Mutating a minibinder against a putative thioredoxin

The target is a putative thioredoxin from Alteromonadales.

Target sequence: MRKILTMLLLSLSVCVLSACKEEIVAIDKVAPSLAAVDLQGQQVDFHDYPESVKYLFFWSINCGGCLAELPMLEQLSQQYQSTLSIVSINVDTDIVALQTLAKKYGLSFRMLQDQLQITQERYRIIGTPTAFIIDKQGIIREAFQGMMSHAALRDFIETALNKYSNVEIESKDF

Starting binder sequence: MKKSLKELFLEFKKENPDKEIKVPQSNGETVEMNEDFLEDFTDAEFEMFIDMIEDLGVPVSEFDSFKEWLNQ

Predicted structure:
Amino acid sequence: MRKILTMLLLSLSVCVLSACKEEIVAIDKVAPSLAAVDLQGQQVDFHDYPESVKYLFFWSINCGGCLAELPMLEQLSQQYQSTLSIVSINVDTDIVALQTLAKKYGLSFRMLQDQLQITQERYRIIGTPTAFIIDKQGIIREAFQGMMSHAALRDFIETALNKYSNVEIESKDF
Amino acid sequence: MKKSLKELFLEFKKENPDKEIKVPQSNGETVEMNEDFLEDFTDAEFEMFIDMIEDLGVPVSEFDSFKEWLNQ
Repeated sequence: MRKILTMLLLSLSVCVLSACKEEIVAIDKVAPSLAAVDLQGQQVDFHDYPESVKYLFFWSINCGGCLAELPMLEQLSQQYQSTLSIVSINVDTDIVALQTLAKKYGLSFRMLQDQLQITQERYRIIGTPTAFIIDKQGIIREAFQGMMSHAALRDFIETALNKYSNVEIESKDF
Repeated sequence: MKKSLKELFLEFKKENPDKEIKVPQSNGETVEMNEDFLEDFTDAEFEMFIDMIEDLGVPVSEFDSFKEWLNQ
């Protein structure tokens, strides 16, 4: 009886450990939820963007390569308002400094602060810039680490819009 | 006809080929601001980028050399 109980406790522990692996970010998997706040301090989720392809962009204020991409990201955000949602996640800058930056440079795309560093941990961020394409169903379809030229960035986003923005979601009648 | 900041930067590079302006990334790597880097910047986008670099104090190598060259 004691040996059977010990074996049951060991098997239960193994099952618990296996459940933790489902949070690992990967292509063709459900995107981890966001744990970041907007510039008004409100939590944002992918449910706020059900009709768009998401460009999830992790960046730092001290990352010159990140800053080089911001003008093109603003242009693409304006050009593709109905099909693209740029969701930028700043990894290291307080909310007041981000508000000042967004106002001064006219950056209108969504700018989130990862105050507790939880979102960057969930996405396994090891450097910036890092980006993900998330489709309308919340699935990670593409990922890229490092700076892109403006031409490469435009191609990356426009290719993703061509692949994922015109896909009709089959509605299930309830 | 006033030269754009991007045109001035390309002139600086031509006159100072030994000065590599390198933009940092968070992983400790750098990217050189050369013709390939600048290829698809509009003049306005380049001005915005340079203003952000200066305003935020991003440690770009040899950037002071370019700024000094501009002010001659």

All structures and binding effects here are computed, and confirming them would take experiments.

The starting binder is the first template, the design to beat. In its second helix, Met52 rests against the target's Leu67, Leu70, Pro71 and Tyr105. How should M52K rank against the template in predicted binding? Far below it. The model cannot place this design reliably on the target, probably because burying a charged lysine in so hydrophobic a patch is costly.

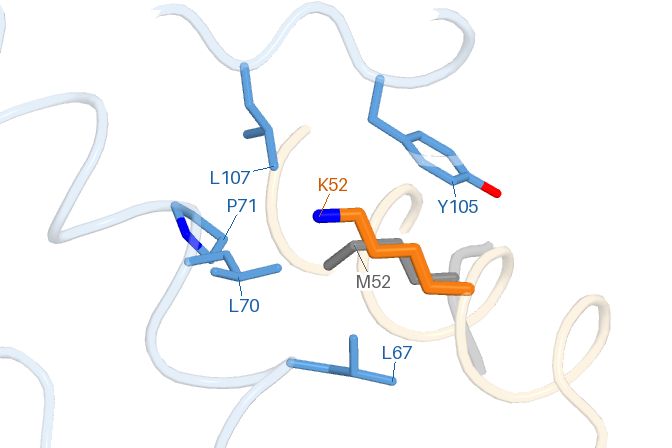
M52K, with the old side chain in gray, the new one in orange, and target residues Leu67, Leu70, Pro71, Tyr105 and Leu107 in blue. Each close-up shows one of several predicted models, with close polar atoms joined by dashes; some don't hold up in repeat predictions, and the text doesn't count them.

The binder's neighboring Asp51 lies against target Tyr105 and hydrogen-bonds to it through both backbone and side chain. If D51V is introduced, is binding predicted to drop? Yes, it is. Valine only grazes the tyrosine, and both bonds disappear. Its branched, nonpolar side chain seems ill suited to this polar helical position.

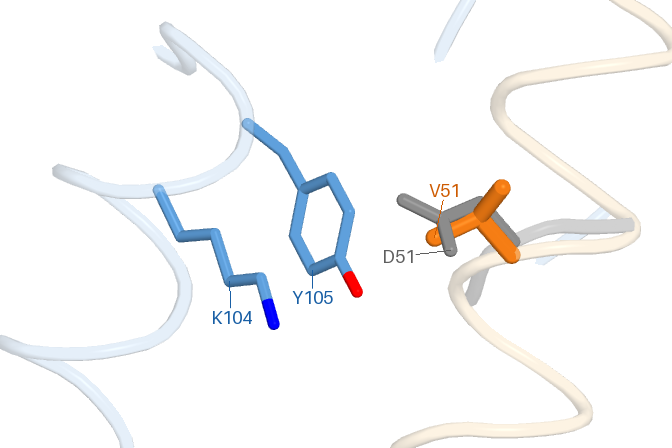
D51V beside target Lys104 and Tyr105.

M52S again replaces the methionine that meets target Leu67, Leu70, Pro71 and Tyr105. Is this design predicted to be the better binder? No, it is predicted to be far worse, and no dependable bound arrangement emerges. Serine is probably too small and polar to cover the patch, suggesting that charge is not the only problem this position can have.

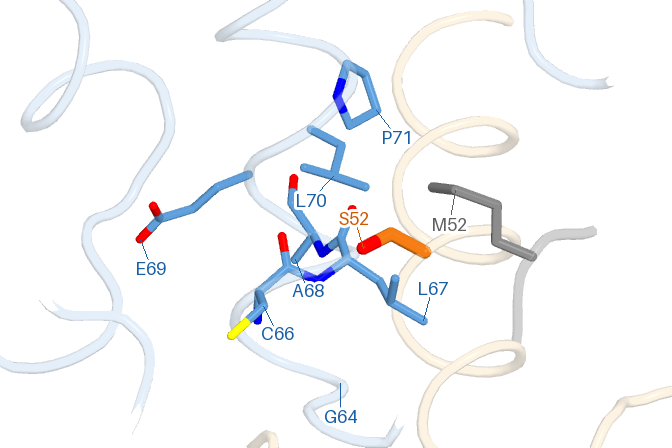
M52S laid onto the template's pose, near target residues including Leu67, Ala68, Leu70 and Pro71.

Asp40, in a binder loop, touches target Ala151 and hydrogen-bonds to its backbone. Does D40L leave the target more firmly bound? No, much less firmly, by prediction. Leucine settles against target Met147 and Ser149 instead. Binder Met52 gains a hydrogen bond to target Tyr105, but those to target Gly65 and Met147 vanish, and binder Phe41 leaves target His150. The hydrophobic replacement may pull the wider interface out of alignment.

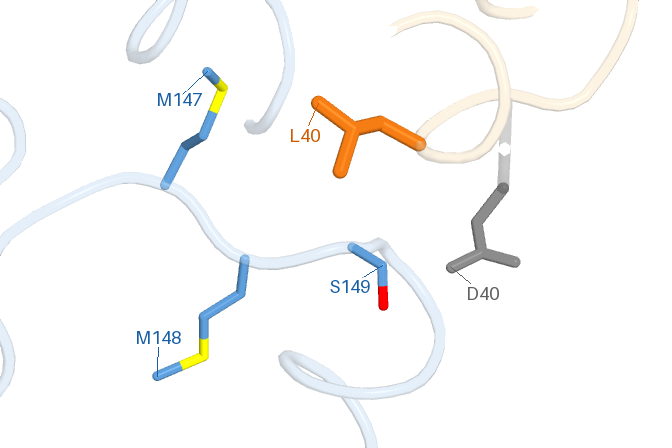
D40L, with the old binder laid onto the new pose, near target Met147, Met148 and Ser149.

In the same binder loop, Phe41 contacts target Ala68 and His150. Should F41M be considered a gain-of-binding mutation? Yes, it is predicted to gain, and it becomes the template. Methionine keeps only the His150 contact. Binder Glu39 now reaches target Ala151, while Asp40 trades its hydrogen bond there for contact with His150. Replacing a rigid ring with a flexible chain may let the loop settle more snugly.

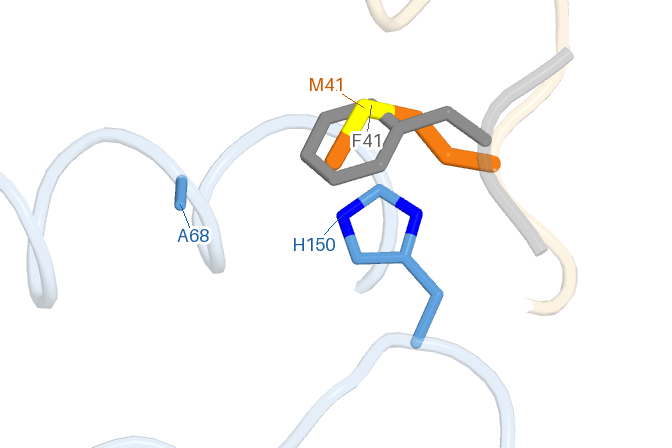
F41M beside target Ala68 and His150.

Glu45, in the binder's second helix, touches target Pro71 and His150 and hydrogen-bonds to the histidine. After E45Q, how well is the binder expected to bind? Probably better than before, so the template now carries F41M/E45Q. Glutamine retains those contacts and adds a hydrogen bond to target Gln75. Its amide can donate as well as accept hydrogen bonds, which may explain the gain.

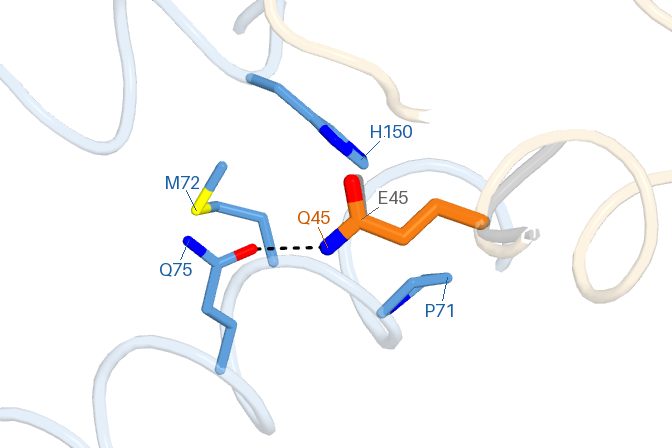
E45Q among target Pro71, Met72, Gln75 and His150.

D51S replaces the binder aspartate that touches and hydrogen-bonds to target Tyr105. Where should it rank against the template? About level in predicted binding, so it is not adopted. Serine preserves the packing and both bonds. Set beside valine, this suggests that the position benefits from a polar group but needs no charge.

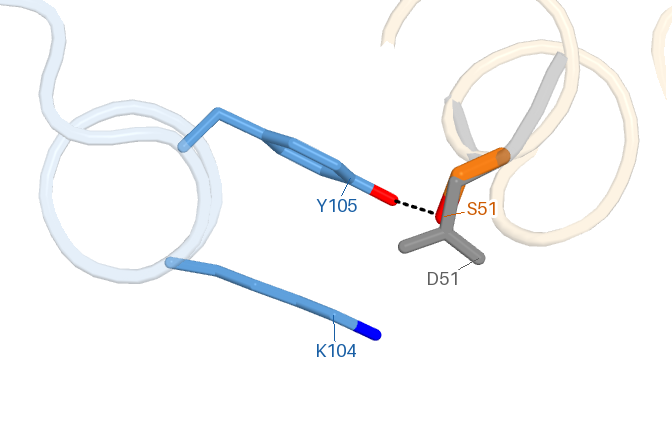
D51S beside target Lys104 and Tyr105.

In this template, binder Met52 touches target Leu101 as well as Leu67, Leu70, Pro71 and Tyr105. Assuming M52L is introduced, is binding predicted to drop? No, it should stay level, and the template stands. Leucine reaches only Leu67 and Tyr105, and binder Asp51 loses its side-chain bond to that tyrosine. Unlike lysine or serine, leucine apparently supplies enough hydrophobic cover.

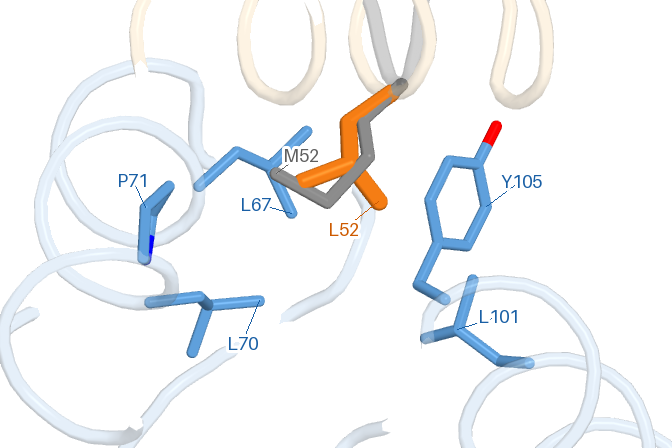
M52L among target Leu67, Leu70, Pro71, Leu101 and Tyr105.

Pro24, in the binder's first strand, forms backbone hydrogen bonds with target Gly64 and Gly65. Is P24S predicted to make a better binder? No, a comparable one, so proline stays. Serine makes the same bonds, presumably because this main-chain pairing depends little on the side chain.

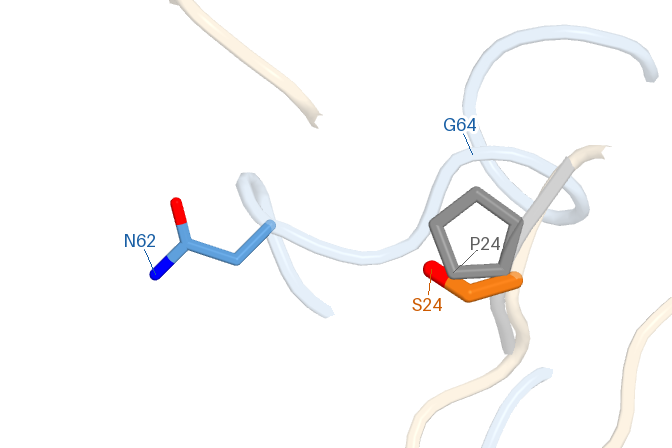
P24S near target Asn62 and Gly64.

The binder's own Leu70, in its third helix, has no lasting contact with the target. Might L70A hold the target more firmly? No, about as firmly in the model, and the template is unchanged. Alanine makes no steady contact either. Binder Asp40 loses a salt bridge to target Arg154, and binder Asp51 its side-chain bond to target Tyr105, so neither interaction appears essential.

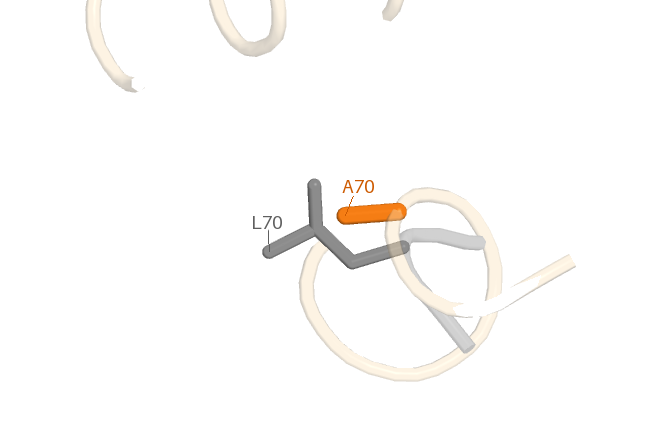
L70A in the binder, with no target residue close enough to draw.

Asn27, in a binder loop, just brushes target Gln145. Does N27R count as a gain of binding? No, it is predicted to be neutral and is set aside. Arginine lies against target Ile126 and hydrogen-bonds to its backbone. The contacts do not explain why this brings no benefit.

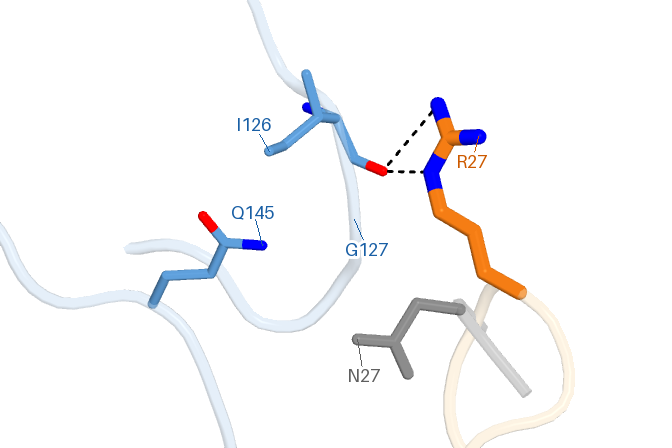
N27R near target Ile126, Gly127 and Gln145.

The binder's loop residue Glu39 touches target Ala151, and their backbones share a hydrogen bond. After E39Q, how well is the design expected to bind? Probably about as well as before, so glutamate remains. Glutamine keeps both interactions, which seem not to need the charge.

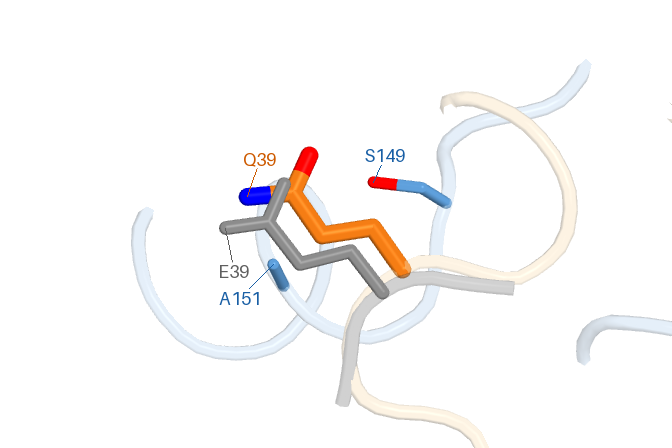
E39Q near target Ser149 and Ala151.

N27A shortens the binder asparagine that skims target Gln145. How should it rank in predicted binding? Level with the template, which is retained. Alanine has no persistent target contact, and together with the arginine result this suggests that the position contributes little.

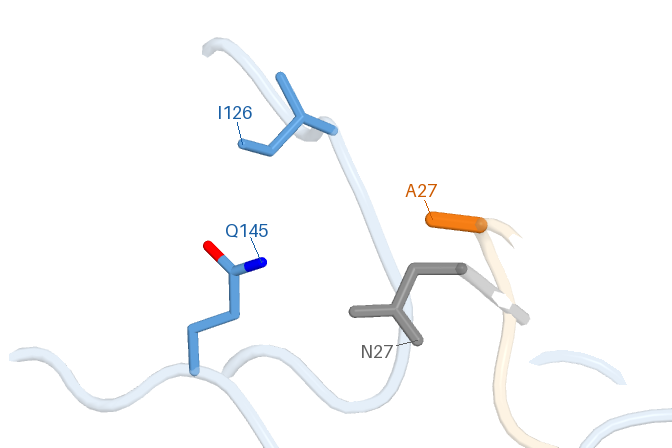
N27A near target Ile126 and Gln145.

Leu56, in the binder's second helix, nestles against target Ile61, Leu67 and Leu101. With L56E introduced, is binding predicted to drop? No, it is predicted to hold steady, and leucine stays. Glutamate loses Leu67 but still touches Ile61 and Leu101. Perhaps its carbon chain packs at the rim of the patch while its charge stays in water.

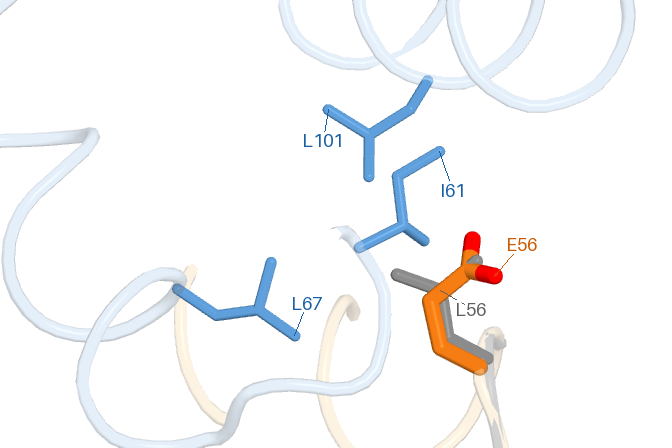
L56E beside target Ile61, Leu67 and Leu101.

Val58, in the binder loop after that helix, contacts target Asn62. Is V58T predicted to bind better? No, comparably, and it is not carried forward. Threonine lightly touches target Ile61, Asn62, Gly64 and Leu67. Its similarity to valine in size and shape probably makes the exchange harmless.

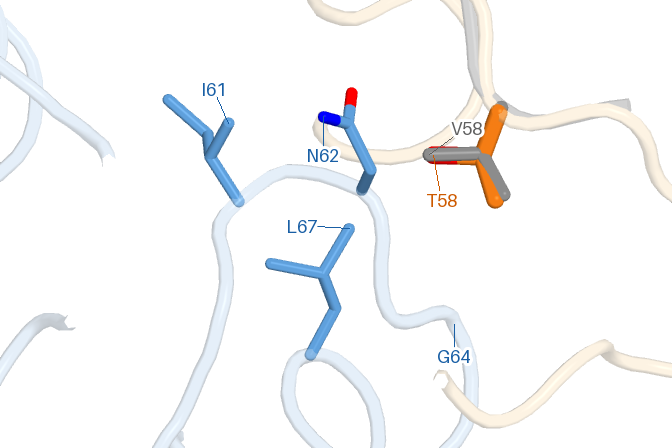
V58T near target Ile61, Asn62, Gly64 and Leu67.

Which design is best overall? F41M/E45Q, which has a confidently modelled interface and is predicted to bind far better than the starting binder.

Final binder sequence: MKKSLKELFLEFKKENPDKEIKVPQSNGETVEMNEDFLEDMTDAQFEMFIDMIEDLGVPVSEFDSFKEWLNQ

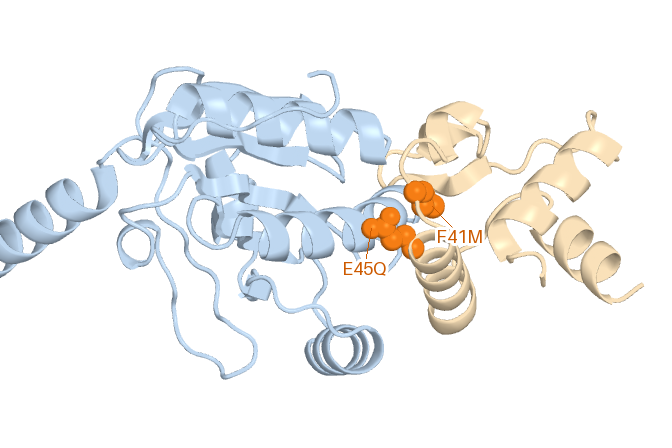
The final complex, with the target in pale blue, the binder in pale orange and the F41M/E45Q side chains as orange spheres.

What does this target want from a binder? The predictions favor a helix that covers the target's hydrophobic patch around Leu67, Pro71 and Tyr105, with methionine or leucine at binder position 52. They favor a small hydrogen-bonding residue at 51, aspartate or serine, facing target Tyr105. Near target His150, they prefer methionine to phenylalanine at 41, and glutamine to glutamate at 45, where it also reaches target Gln75. Aspartate is worth keeping at 40. The modelled interface also includes backbone pairing at binder position 24, packing by binder Phe37, Met48 and Phe49, and polar contacts from binder Ser26 and Asp55, though of these only position 24 is tested.

The predictions argue against lysine or serine at binder position 52, leucine at 40 and, less strongly, valine at 51. The mutations tried at 24, 27, 39, 56, 58 and 70 are tolerated but bring no predicted gain.